The target is a cupin domain-containing protein from Pseudomonadota. Its binding site is mostly loop and strand near the C-terminus, joined by a few residues from near the N-terminus.

Target sequence: MFNFFDINSIVSQFPDEAESTIVDVYLTDEPSASSRIFRVYYPIPRHYHETCEEHLYLLTGKVAFAIEDEAPRVLTAGQLVTFERNTVHAITEILESPAIFFTVDAPRRVPTDVVYVNPDDEKIRPFVTHLEATKGQRVAAGN

The starting design is a helical minibinder of 64 residues: SEEEERRRSIEKAKEGLEIAKKAGVFPPLMEDLEAFYEKAKKANAEDAKWILKKIQVALKENGL

All structures and changes in binding described here come from computation, with nothing measured. Each mutant makes one edit to the parent, the best binder so far.

## Mutant 1: position 47

Changing aspartate 47 to methionine is predicted to impair binding severely. In the binder's third helix, Asp47 forms a salt bridge with target Lys123, which a neutral methionine cannot do. The mutant has no reliable pose, so its contacts are unknown.

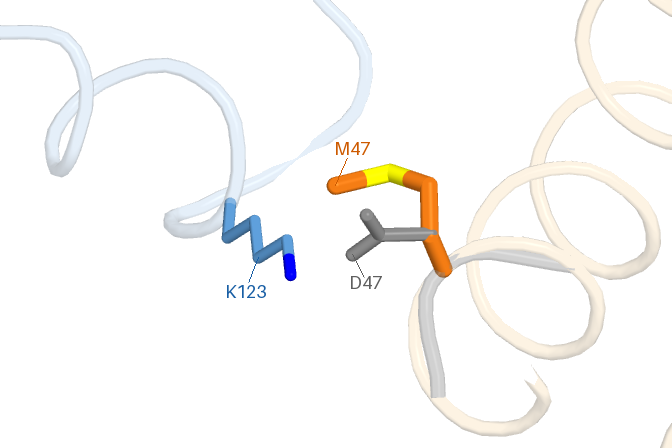
Aspartate 47 to methionine, overlaid on the parent's pose near Lys123, with the old side chain gray, the new one orange and the target blue. The close-ups each come from a single predicted structure, whose polar contacts are dashed; the text goes by what most predictions agree on, which may be fewer bonds.

## Mutant 2: position 46

With glutamate 46 to tryptophan, the modelled interaction gets much weaker. Neighboring Glu46 also pairs with target Lys123. The mutant cannot be placed confidently, perhaps because a bulky ring replaces that attracting charge.

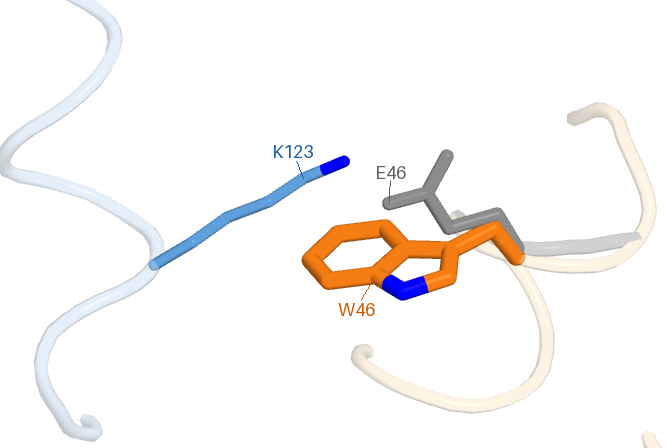
Glutamate 46 to tryptophan, overlaid on the parent's pose near target Lys123.

## Mutant 3: position 50

The edit of tryptophan 50 to glutamine is computed to be highly unfavorable. From the third helix, Trp50 hydrogen-bonds to target Glu122 and lies against it, Lys123, Arg125 and Pro126. Glutamine can donate a hydrogen bond but lacks the broad ring, which may explain why no dependable pose emerges.

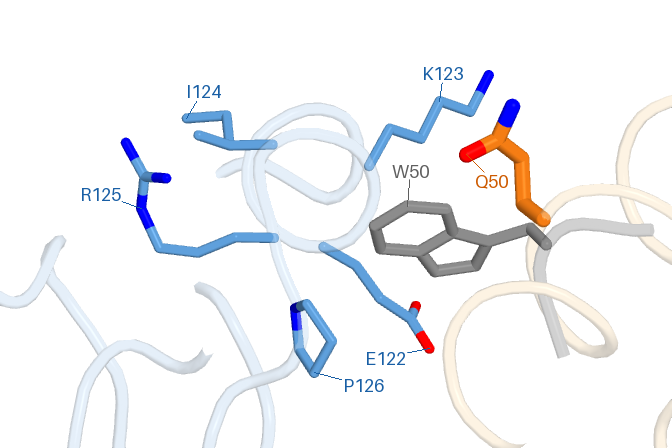
Tryptophan 50 to glutamine, with target residues Glu122 through Pro126.

## Mutant 4: position 57

Changing valine 57 to serine is predicted to diminish binding. Further along that helix, Val57 rests against target Glu19 and Pro126. Serine trades this packing for a hydrogen bond to Glu19, while the salt bridges from binder Glu46 to target Lys123 and binder Lys53 to target Glu19 disappear. The new bond apparently cannot offset these losses.

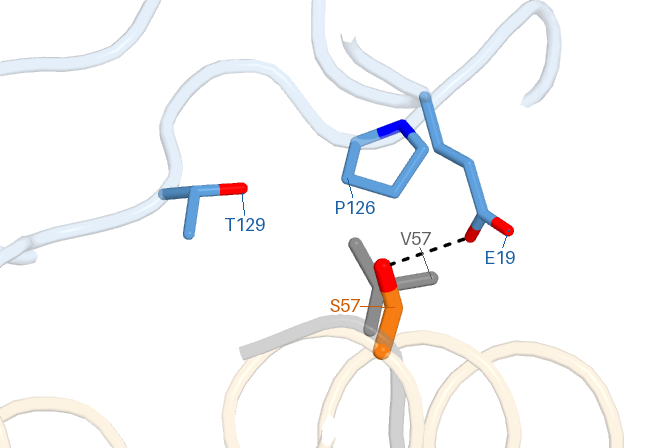
Valine 57 to serine, with target Glu19, Pro126 and Thr129.

## Mutant 5: position 46

Glutamate 46 to isoleucine is predicted to destabilize the complex greatly. Like tryptophan, isoleucine cannot form the salt bridge with target Lys123, and the pose is again uncertain. Since these side chains differ so much in size, lost charge is a likelier cause than bulk.

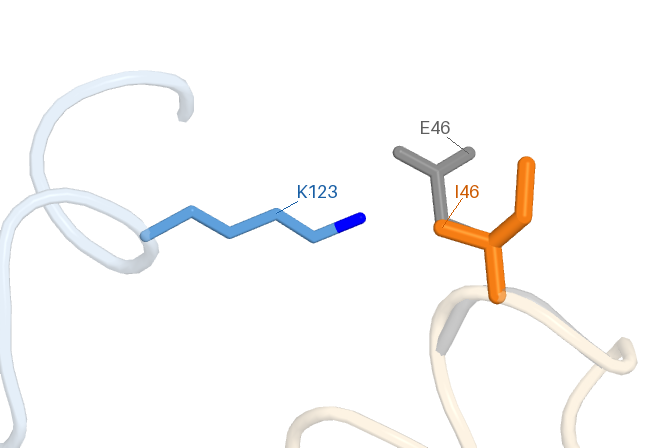
Glutamate 46 to isoleucine, overlaid on the parent's pose near target Lys123.

## Mutant 6: position 61

Changing glutamate 61 to lysine is predicted to impair binding sharply. Near the end of the third helix, Glu61 simply leans on target Thr129. That contact does not explain why reversing the charge leaves no credible pose.

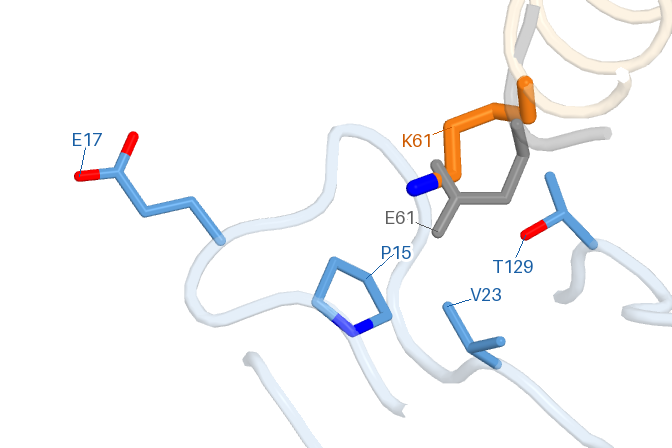
Glutamate 61 to lysine, overlaid on the parent's pose near target Pro15, Glu17, Val23 and Thr129.

## Mutant 7: position 53

Changing lysine 53 to tyrosine is predicted to improve binding. Lys53, in the third helix, forms a salt bridge with target Glu19. Tyrosine hydrogen-bonds to the same residue and also packs against target Pro126, which binder Val57 stops touching. A ring tipped with a hydroxyl seems to suit this adjoining proline and acid. The mutant becomes the parent.

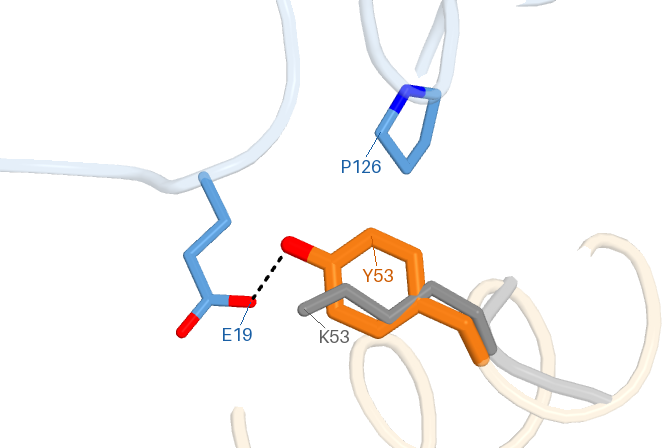
Lysine 53 to tyrosine, with target Glu19 and Pro126.

## Mutant 8: position 40

Alanine 40 to methionine is computed to be unfavorable. Neither side chain at this spot in the second helix makes lasting contact with the target, so the contacts offer no explanation. The larger residue might disturb the binder's own packing.

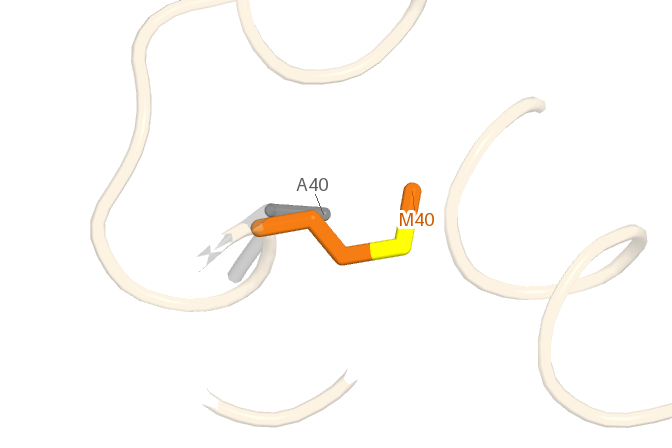
Alanine 40 to methionine, with no target residue near enough to show.

## Mutant 9: position 28

With proline 28 to methionine, the modelled interaction gets weaker. Pro28, early in the second helix, touches target Tyr26. Methionine keeps that contact and reaches target Pro111 and His130. However, binder Leu29 leaves His130, binder Asn62 loses its hydrogen bond to the target's Glu132 backbone, and binder Glu31 comes near the like-charged target Asp29. These shifts probably outweigh the extra packing.

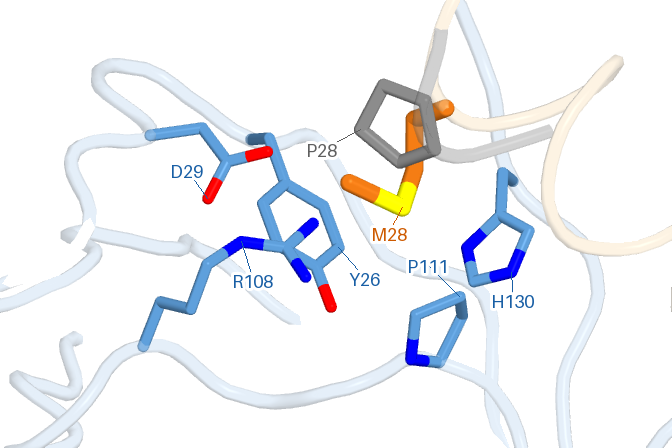
Proline 28 to methionine, with target Tyr26, Pro111 and His130 among the residues shown.

## Mutant 10: position 31

Changing glutamate 31 to tryptophan is predicted to diminish binding greatly. From the second helix, Glu31 forms a salt bridge with target Arg108 and rests on Pro111. Tryptophan only grazes target Asp29 and Arg108, and binder Asn62 again loses its bond to the target's Glu132 backbone. The ring seems a poor substitute for the charge pair.

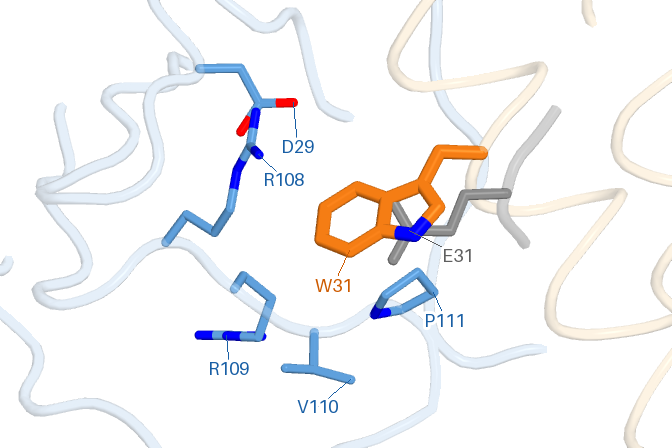
Glutamate 31 to tryptophan, with target Asp29 and Arg108 through Pro111.

## Mutant 11: position 53

The edit of tyrosine 53 to tryptophan is predicted to destabilize the complex substantially. The larger ring lies against target Arg125 and Pro126 but gives up the hydrogen bond to Glu19. Binder Trp50 also loses its bond to target Glu122 and its packing on Pro126, suggesting that the tryptophans compete for room.

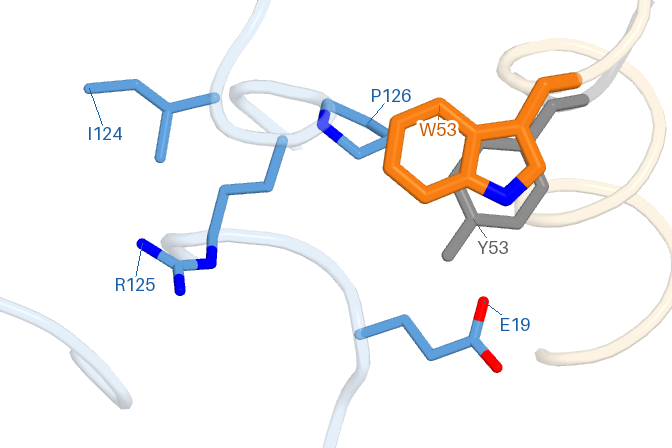
Tyrosine 53 to tryptophan, with target Glu19, Ile124, Arg125 and Pro126.

## Mutant 12: position 26

Phenylalanine 26 to leucine is predicted to boost binding. From the loop before the second helix, Phe26 contacts target Tyr26, His130, Leu131 and Glu132. Leucine packs against target Glu132 and Lys135, and its backbone hydrogen-bonds to Glu132. Binder Val25, Leu29 and Asn62 also gain packing on Glu132, so the smaller side chain may let these segments settle together. This mutant is the new parent.

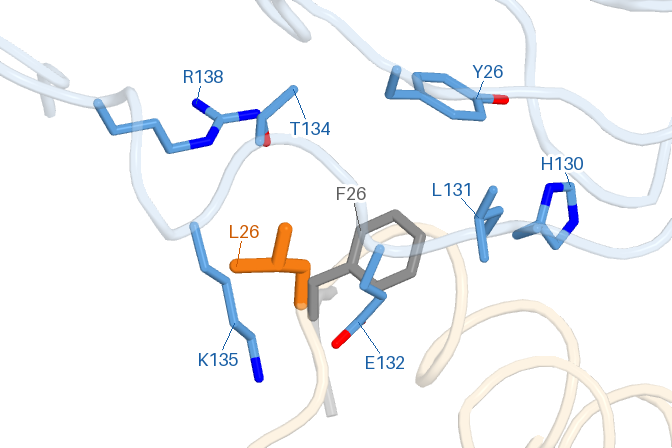
Phenylalanine 26 to leucine, with target Tyr26, His130, Leu131, Glu132 and Lys135 among the residues shown.

## Mutant 13: position 29

With leucine 29 to phenylalanine, the modelled interaction gets far weaker. Leu29, in the second helix, fits against target His130 and Glu132. The mutant has no trustworthy pose, possibly because a rigid ring cannot fit the same space.

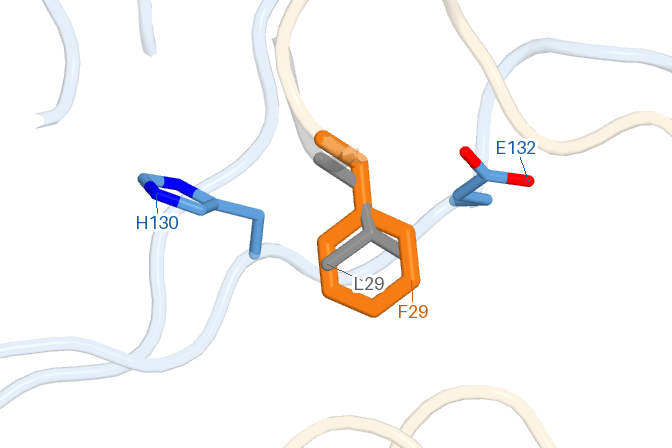
Leucine 29 to phenylalanine, overlaid on the parent's pose near target His130 and Glu132.

## Mutant 14: position 62

Changing asparagine 62 to glycine is computed to be strongly unfavorable. At the end of the third helix, Asn62 hydrogen-bonds to the target backbone at His130 and Glu132 and touches Leu131 and Glu132. Glycine removes the amide and adds flexibility, either of which could account for the unresolved pose.

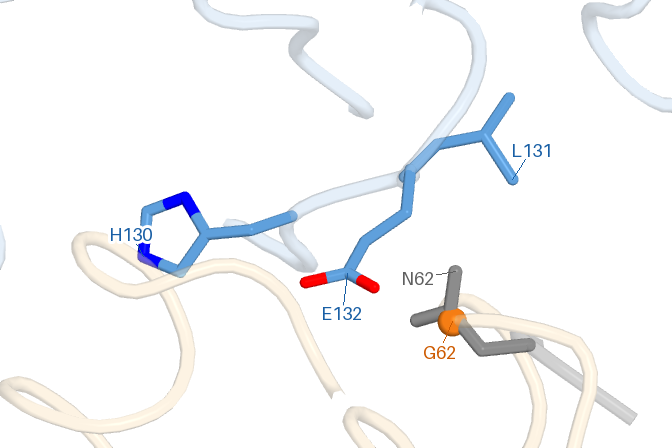
Asparagine 62 to glycine, overlaid on the parent's pose near target His130, Leu131 and Glu132.

## Mutant 15: position 50

Tryptophan 50 to histidine is predicted to impair binding. The smaller ring only brushes target Glu122 and Lys123, giving up tryptophan's hydrogen bond and broad packing. Binder Asp47 also loses its salt bridge with target Lys123. As with glutamine, the replacement appears too small for this patch.

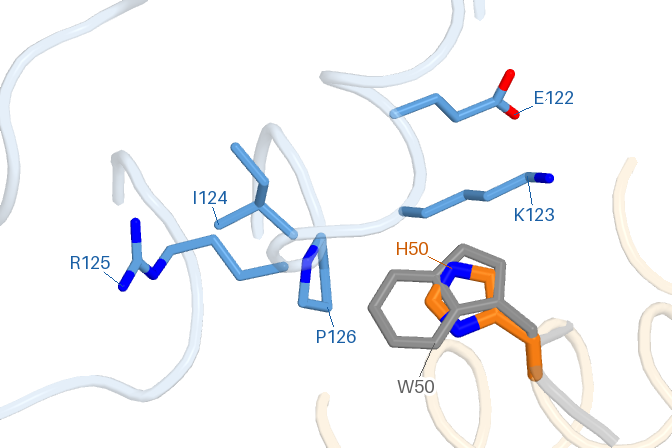
Tryptophan 50 to histidine, with target residues Glu122 through Pro126.

## Mutant 16: position 31

Changing glutamate 31 to lysine is predicted to destabilize the complex severely. Lysine finds a salt bridge with target Asp29, but puts positive charge beside target Arg108, the glutamate's former partner. Binder Tyr53, Glu61 and Asn62 also lose some packing. Together with the tryptophan result, this suggests that pairing with Arg108 is what matters here.

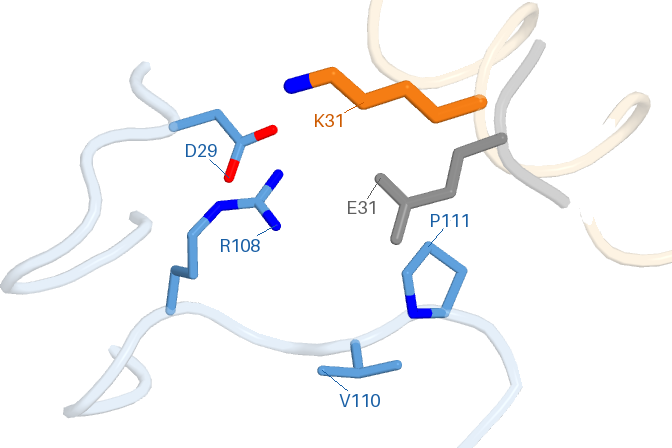
Glutamate 31 to lysine, with target Asp29, Arg108, Val110 and Pro111.

## Mutant 17: position 32

The edit of aspartate 32 to glutamine is predicted to improve binding. Asp32, in the second helix, touches target Pro111 and His130 and hydrogen-bonds to His130. Glutamine instead bonds to the target's Val128 backbone and packs against Thr112 and His130. Binder Phe36 gains contact with target Thr112 and binder Val57 with target Pro126, although binder Tyr53 and Glu61 lose some packing. The longer, neutral amide probably reaches backbone that aspartate cannot. The edit is kept.

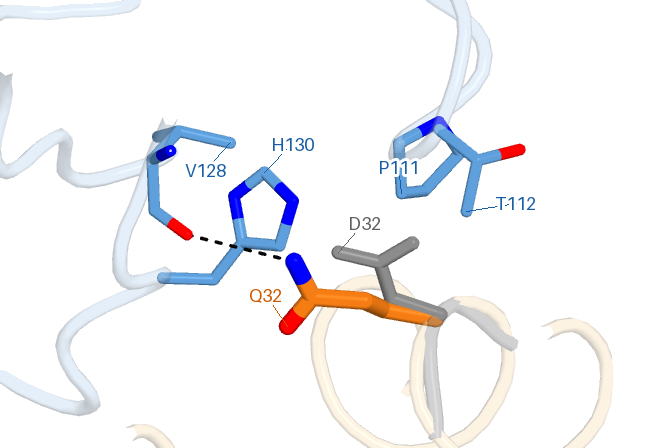
Aspartate 32 to glutamine, with target Pro111, Thr112, Val128 and His130.

## The resulting design

The best design overall combines lysine 53 to tyrosine, phenylalanine 26 to leucine and aspartate 32 to glutamine. It is predicted to bind much more strongly than the starting design, with a confidently modelled interface.

Final sequence: SEEEERRRSIEKAKEGLEIAKKAGVLPPLMEQLEAFYEKAKKANAEDAKWILYKIQVALKENGL

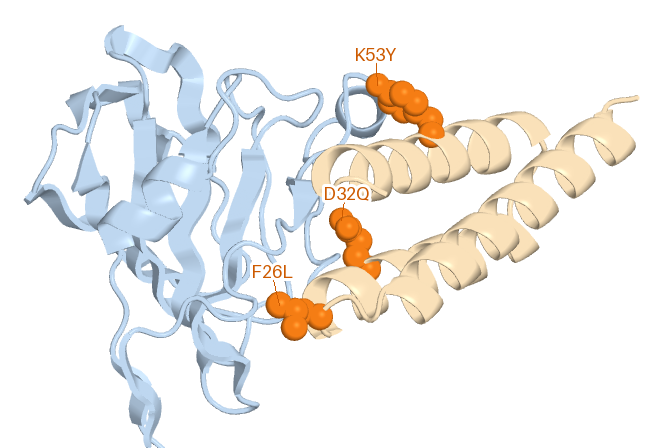
The final complex, with the target pale blue, the binder pale orange and the side chains that differ from the start as orange spheres.

## What this target wants

The predictions favor acidic binder residues facing the target's positive charges: Glu46 and Asp47 at Lys123, and Glu31 at Arg108. They favor tryptophan at binder position 50, spread over the target stretch from Glu122 to Pro126. Beside it, binder Tyr53 and Val57 suit target Glu19 and Pro126. Binder Lys54 and Lys60 pair with target Glu122 and Glu19, respectively, though neither is tested by an edit.

Along the target's Val128 to Lys135 segment, the models prefer amides that reach the backbone, as binder Gln32 and Asn62 do, and leucine over phenylalanine at binder positions 26 and 29.

The predictions argue against removing or reversing the acidic charges, including binder Glu61, shrinking position 50, putting serine at 57, or adding bulk at 28, 40 or the tyrosine at 53. A new contact is worth little in these models when established ones are lost around it.